A protein surface crowded with carboxylates poses an awkward chemical problem, because water already solvates those groups well and a binder must compensate for whatever water it displaces. The site considered here, on 4-carboxymuconolactone decarboxylase from Bacillota, was such a surface: largely helical and rich in glutamate and aspartate, with a few basic and nonpolar side chains among them. Variants of a 64-residue minibinder were ranked against it, each carrying a single replacement in the running best. All structures and binding outcomes described here came from a structure prediction model, and none was measured experimentally.

The target sequence was: MTNERYERGWEKLLEVDGDGGQRVMDSLSDIAPDLGKYIIEFTFGDIYSRDGLDLRQRELIAIASLTTQGGCEAQLNVHINAGLNVGLTAGEIVEALIQCAPYTGFPRVLNAVFEAKRIFKERHLI

The starting binder sequence was: SYENLSPEEKLAQFRAYQRALRVIARLLRQGQIQSAITLSEIRISKTKNPANVEVFRQILAALQ

Co-folded model of the target and the binder:
Amino acid sequence: MTNERYERGWEKLLEVDGDGGQRVMDSLSDIAPDLGKYIIEFTFGDIYSRDGLDLRQRELIAIASLTTQGGCEAQLNVHINAGLNVGLTAGEIVEALIQCAPYTGFPRVLNAVFEAKRIFKERHLI
Amino acid sequence: SYENLSPEEKLAQFRAYQRALRVIARLLRQGQIQSAITLSEIRISKTKNPANVEVFRQILAALQ
């Protein structure tokens, strides 16, 4: 029996991550279905469903965090797309990446900028 | 059953319906077709107002 956190989380995941999020969940189903369930319930059902920040603000934070951590390019791809899905412009995303430079340095920011560039080309934004 | 819901539950159903329509429309404008299909299917199963279920059914049919 699915619970309310799971149901709320699944709808939120589709709203935020769109097709990219659905592909990640589909890819987990044969190897780690419980991990997919934890992501749906906790990340989307609990955290993304809290009041206080809107989805644009949440995606800016997610993008900045993944950029700063480094080595998270697959997740950064998902969340730059999610940022566009929830209303961030390509310009706003680039500004968020530039904002990281004083705190994480140019290599991690350049990696993120080029990942963003690939996505913007795929979406014909540039 | 929809007719057995409290006024508060009916309002929550209506707000969820309106939000789902806005999200589906946005997903479609952005070319996120699979997500729009999946979300429409979820809403058909979770929506108790028959008129609103029919709206999601028509959306799903148009996407196939």

In the starting complex, the binder's first helix presented R19, V23, R26 and Q30 to the region around target E15 and N85. Binder Q32, in the connecting loop, met target D19, as did Q34 and S35 early in the second helix. That helix continued with T38, L39, I42, R43 and K46, which lay along target Q22, L14, E11, W10 and E7.

The first step, R43K, gave a predicted loss. Arginine at this second-helix position had formed a salt bridge with target E11, and with lysine the model found no reliable arrangement of the complex. Since the charge was conserved, the reach or broader hydrogen-bonding geometry of the guanidinium group probably mattered.

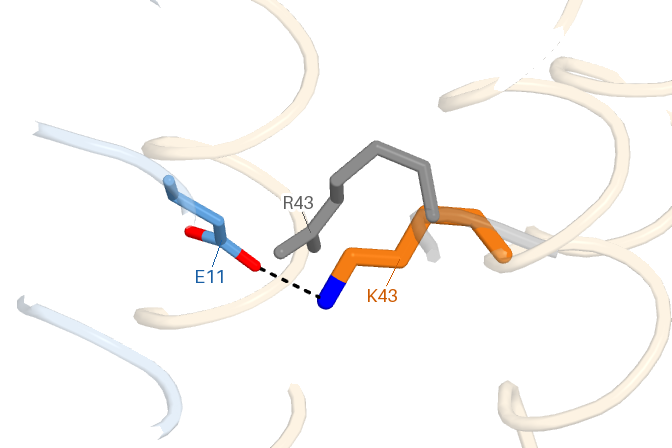
Binder replacement R43K beside target E11, with the old side chain in gray, the new one in orange and target residues in blue, as in all the close-ups. Only one of the repeated predictions is pictured each time, with dashes for its possible hydrogen bonds; a bond that most other predictions lack is treated as absent in the text.

With S35L, the predicted loss was large. The serine had rested against target G18 and hydrogen-bonded to both the backbone and the side chain of target D19. The leucine variant could not be placed with any certainty, plausibly because it removed a useful hydroxyl and added bulk where the chains approached closely.

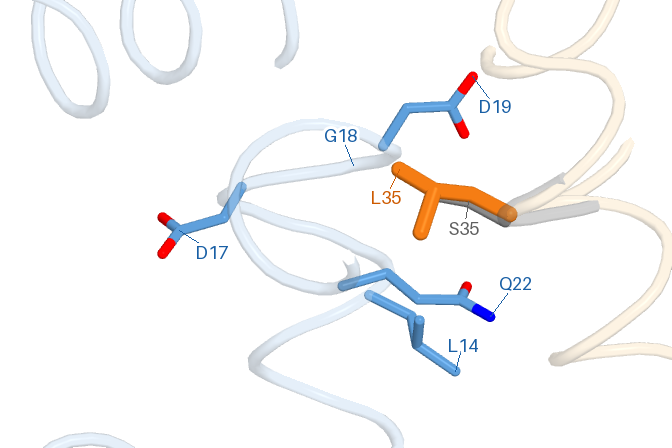
S35L, laid onto the earlier design's pose, with target L14, D17, G18, D19 and Q22.

A large predicted loss also followed I42K. Isoleucine, in the middle of the second helix, had sat against target W10 and E11, and no dependable binding mode emerged for lysine. Although a glutamate was close by, the position appeared to call for a nonpolar surface against the tryptophan ring more than for a complementary charge.

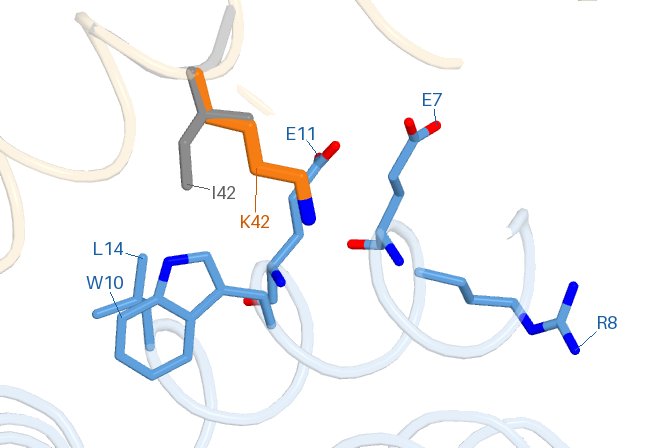
I42K, superimposed on the earlier design's pose, with target E7, R8, W10, E11 and L14.

Q34S, near the start of the second helix, produced a predicted loss. The glutamine had bonded to target D19 through its own backbone, which serine could in principle also do, yet the variant's placement was uncertain. The contacts did not explain this result.

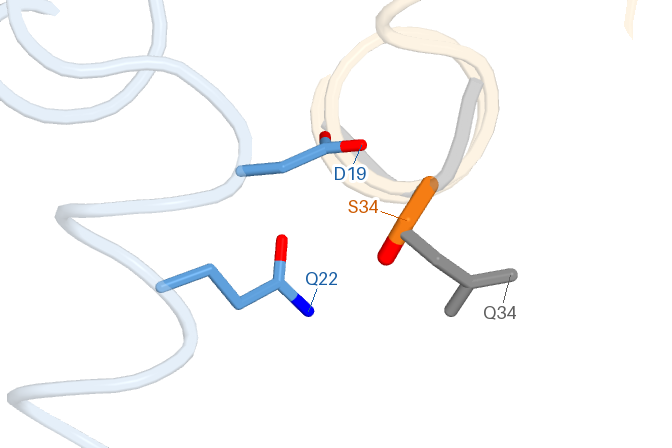
Q34S, laid onto the earlier design's pose, near target D19 and Q22.

The next step, L39S, registered as a predicted loss. Leucine had leaned on target E11 from the second helix, whereas the serine variant yielded no trustworthy complex. A glutamate has methylene groups beneath its charged tip, and a small polar residue presumably covered them less well.

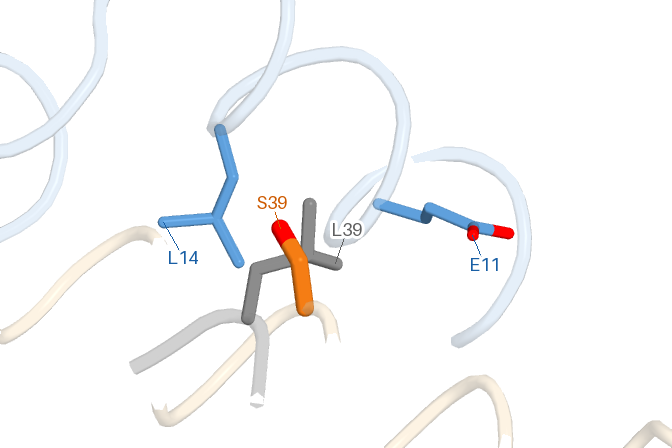
L39S shown with target E11 and L14.

T38K brought a predicted gain and became the running best. Threonine, on the second helix, had touched target L14 and Q22 and hydrogen-bonded to the latter. Lysine gave up that hydrogen bond but remained against both residues and extended to target W10, while binder Q32 acquired a hydrogen bond to target N85. The lysine formed no salt bridge, so the benefit may have come from its long aliphatic stem lying over the nonpolar patch, perhaps helped by a general attraction to the acidic surface.

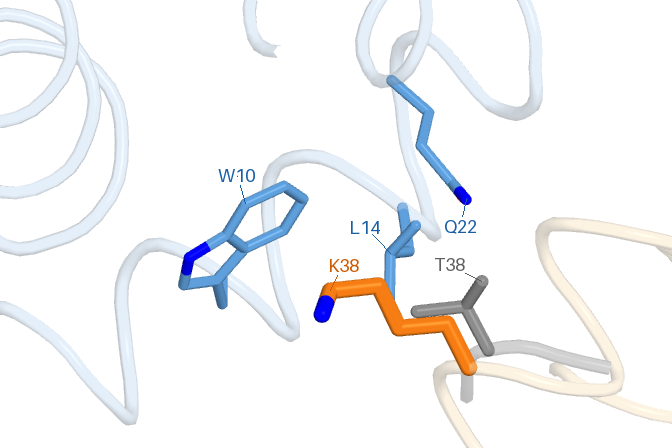
T38K shown with target W10, L14 and Q22.

On the design now carrying T38K, Q30M caused a large predicted loss. Glutamine at the end of the first helix had lain against target N85 and hydrogen-bonded to its backbone. Methionine is similar in length but cannot donate such a bond, which may be why the model no longer settled on a bound arrangement.

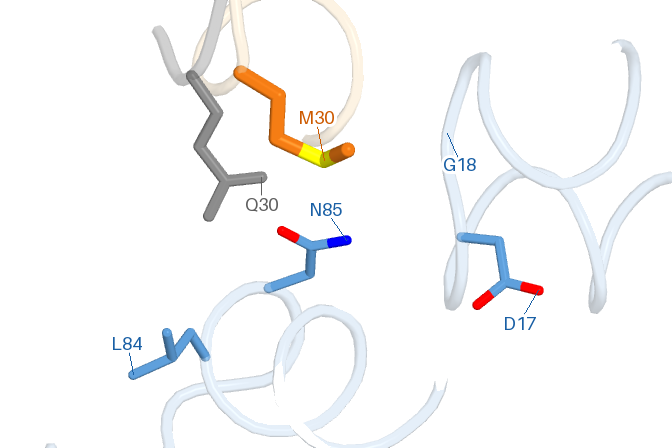
Q30M near target D17, G18, L84 and N85.

Q30K, at the same position, likewise led to a large predicted loss. No well-defined complex took the place of the one in which glutamine met target N85. Lysine can donate hydrogen bonds, so this result and the methionine one together suggested a preference for the neutral amide itself, beyond mere length or polarity.

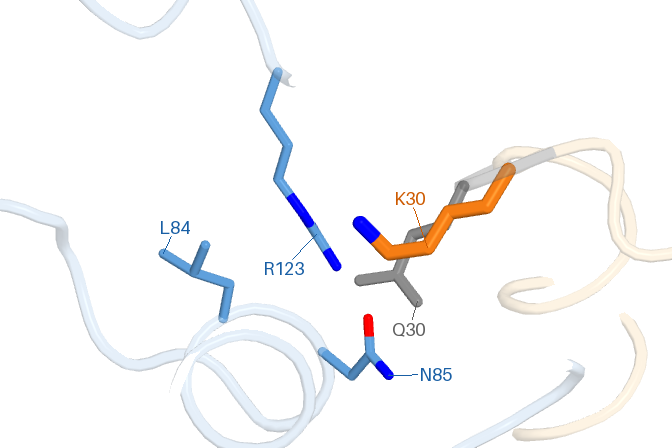
Q30K near target L84, N85 and R123.

R43K was then tried in the presence of T38K, and the outcome was again a predicted loss. This time the complex could be interpreted: lysine kept the salt bridge to target E11, and binder R26 gained one to target E15. These contacts did not account for the decline, but the preference for arginine had now held in both backgrounds.

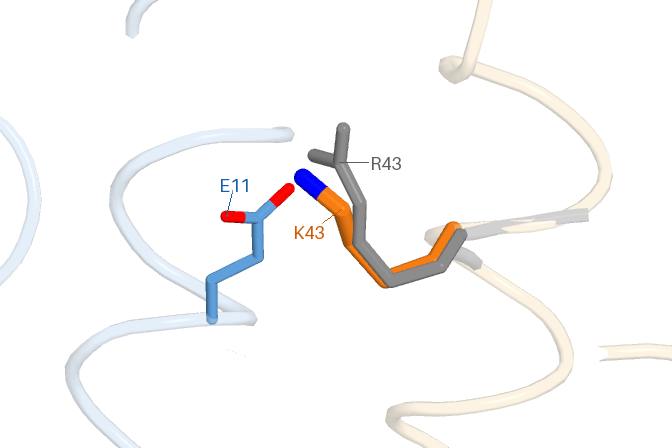
R43K in the T38K background, beside target E11.

K46Y left the prediction essentially unchanged and was not carried forward. Lysine, late in the second helix, had formed salt bridges with target E7 and E11, whereas tyrosine rested against target T2 and E7. Binder I42 and R43 also lost their respective packing and ionic contacts with target E11. Meanwhile, binder R19 came to lie against that glutamate and pair with it, and binder R26 settled against target E15. The rearrangements seemed roughly to cancel.

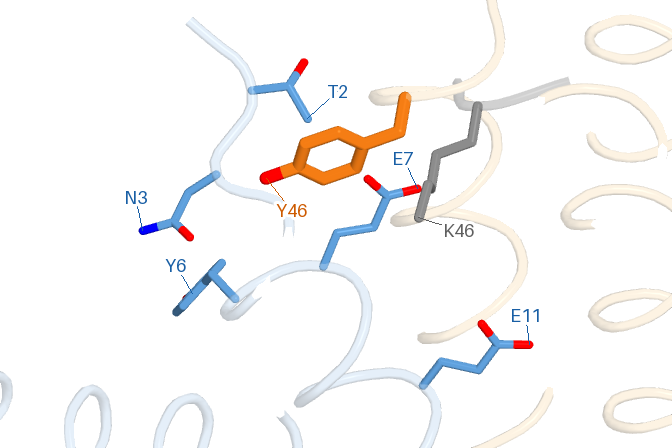
K46Y with target T2, N3, Y6, E7 and E11.

In the loop, Q32L resulted in a predicted loss. Glutamine had hydrogen-bonded to the backbone of target D19 and to target N85, while leucine offered only surface contact with D19. Nearby, binder Q30 exchanged its backbone bond and packing at target N85 for a bond to that side chain, and binder S35 lost a hydrogen bond to the backbone of target G18. The loop amide thus appeared to support a wider polar network that a hydrocarbon could not maintain.

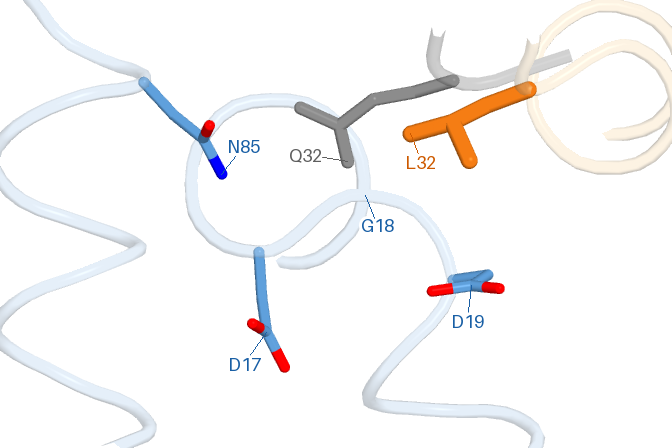
Q32L with target D17, G18, D19 and N85.

A predicted gain came with K46R, which joined T38K in the running best. Arginine preserved the lysine's salt bridges to target E7 and E11, packed against both, and formed a further bridge to target E4. Elsewhere, binder S35 gained a hydrogen bond to target Q22, and binder Q30 ceased to lie against target N85. The wide, flat guanidinium group was probably better able than an ammonium group to engage neighbouring carboxylates along the target helix.

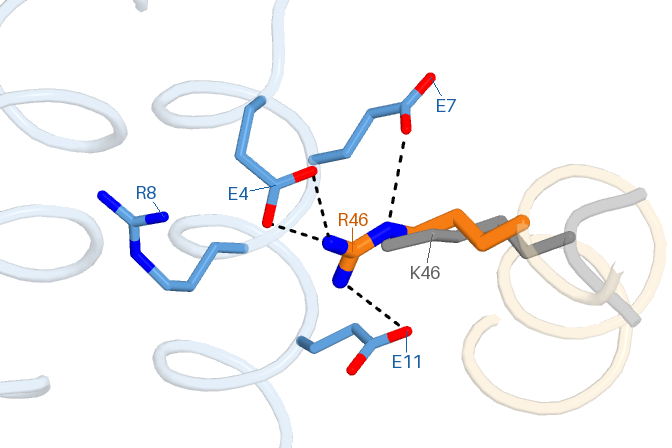
K46R with target E4, E7, R8 and E11.

Against this running best, I42V incurred a large predicted loss. Valine is only a methylene smaller than the isoleucine that had met target W10 and E11, yet the binder's position became indeterminate. Taken with I42K, this implied that the site required a close steric fit as well as nonpolar character.

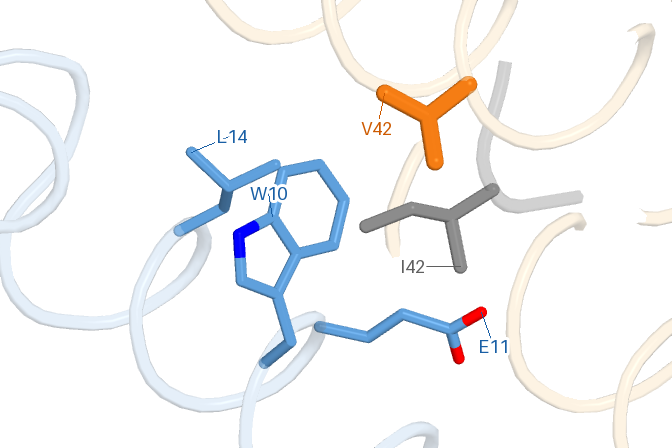
I42V beside target W10, E11 and L14.

R19K, on the first helix, made no appreciable difference to the prediction, and arginine was retained. Either side chain formed a salt bridge with target E15 while sitting near the positive charge of target K12. In contrast to binder position 43, this one seemed indifferent to which basic group it carried.

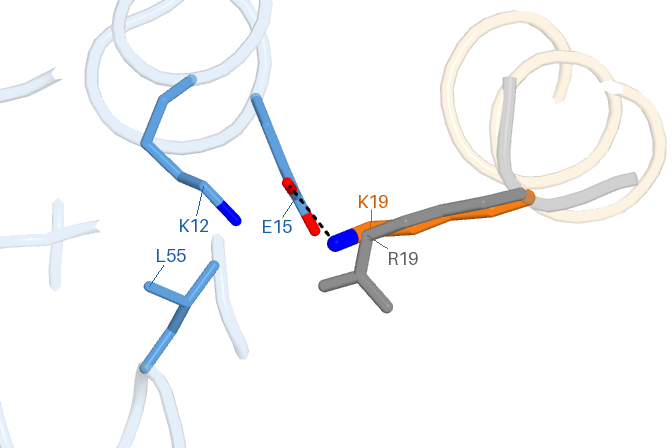
R19K with target K12, E15 and L55.

For V23R, the model returned a large predicted loss. Valine had rested on target E15 from the first helix, and the arginine variant had no credible docked arrangement. A salt bridge to that glutamate was chemically conceivable, but the long side chain may have had no room, or may have been repelled by the basic residues around it.

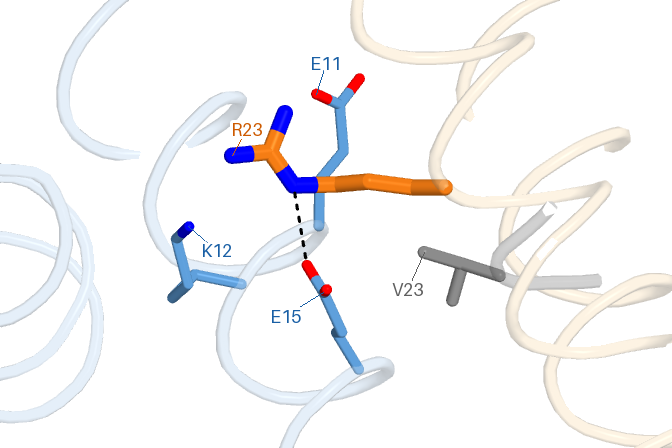
V23R with target E11, K12 and E15.

The charge reversal R19E gave a predicted loss. It removed the like-charge pairing with target K12, but also exchanged the salt bridge to target E15 for a close approach between carboxylates. Given that lysine had been tolerated, complementing E15 appeared to matter more than avoiding K12.

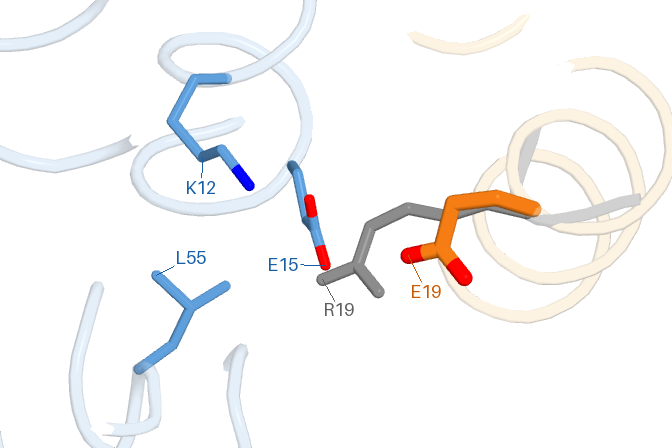
R19E with target K12, E15 and L55.

S45R yielded a predicted gain and was carried forward with T38K and K46R. The serine, on the second helix, had made no persistent contact with the target. Arginine reached target E7 to form a salt bridge, and binder R19 additionally came to rest against target E15. The likely advantage was that an ion pair was added at the edge of the interface from a position that had no contact to give up.

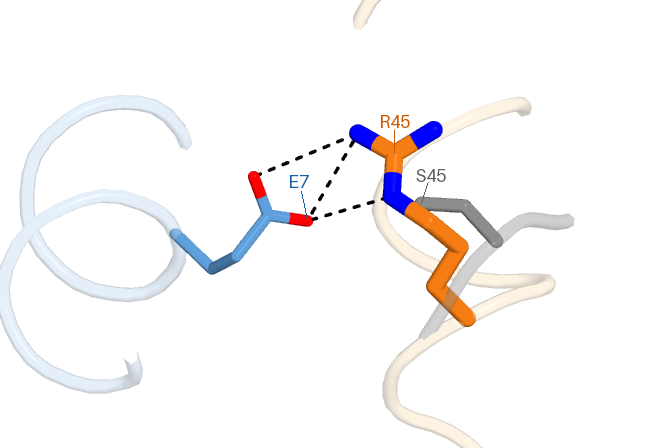
S45R beside target E7.

V23N produced a predicted loss and was not kept. Asparagine lay against target E15 as valine had, but binder R26, a helical turn away, no longer packed against target N85. Together with V23R, this suggested that a compact nonpolar residue suited the position, possibly because it also helped to keep its neighbours in place.

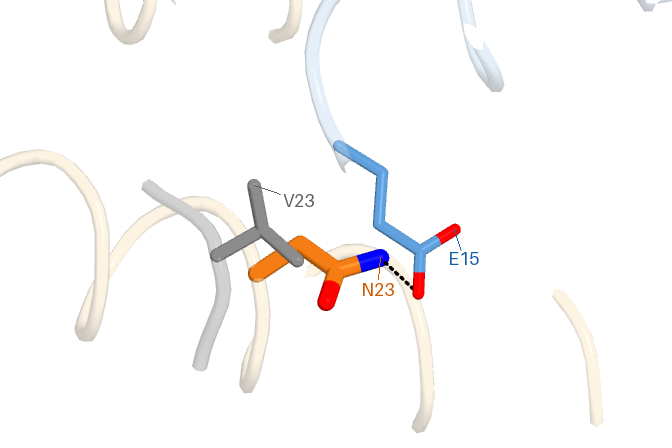
V23N beside target E15.

The best design overall was therefore T38K+S45R+K46R, which showed a large predicted gain over the start and a confidently modelled interface. Its sequence was: SYENLSPEEKLAQFRAYQRALRVIARLLRQGQIQSAIKLSEIRIRRTKNPANVEVFRQILAALQ

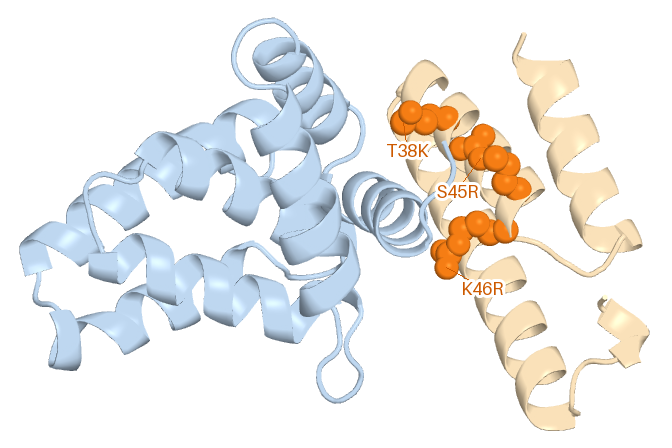
The whole final complex, with the target in pale blue, the binder in pale orange and the side chains that differ from the start as orange spheres.

Taken together, the predictions favored a binder that met the target's row of glutamates with long basic side chains. Arginine was preferred to lysine at binder positions 43 and 46, and to serine at 45. In the final model, binder R43 paired with target E11, R45 with target E7, and R46 with target E4 and E11, despite the nearness of target R8. Opposite target E15, binder position 19 accepted arginine or lysine but fared worse with glutamate.

Between these ion pairs, the predictions favored well-fitted aliphatic surfaces: isoleucine at binder position 42 against target W10 and E11, leucine at 39 against target E11 and L14, valine at 23 against target E15, and the stem of lysine at 38 across target W10 and L14. Around target G18, D19 and N85, they favored keeping the binder's neutral polar residues, serine at 35 and glutamine at 30, 32 and 34, although Q30 and Q34 showed no steady contact in the final model. Binder R26 bonded to the target backbone at E15 and N85 but was never varied. The changes to avoid, as computed, were hydrophobic replacements in this polar region, smaller side chains at binder positions 34, 39 and 42, and positive charge at 23, 30 or 42. Even on so acidic a target, the predicted value of a basic residue depended on where it was placed.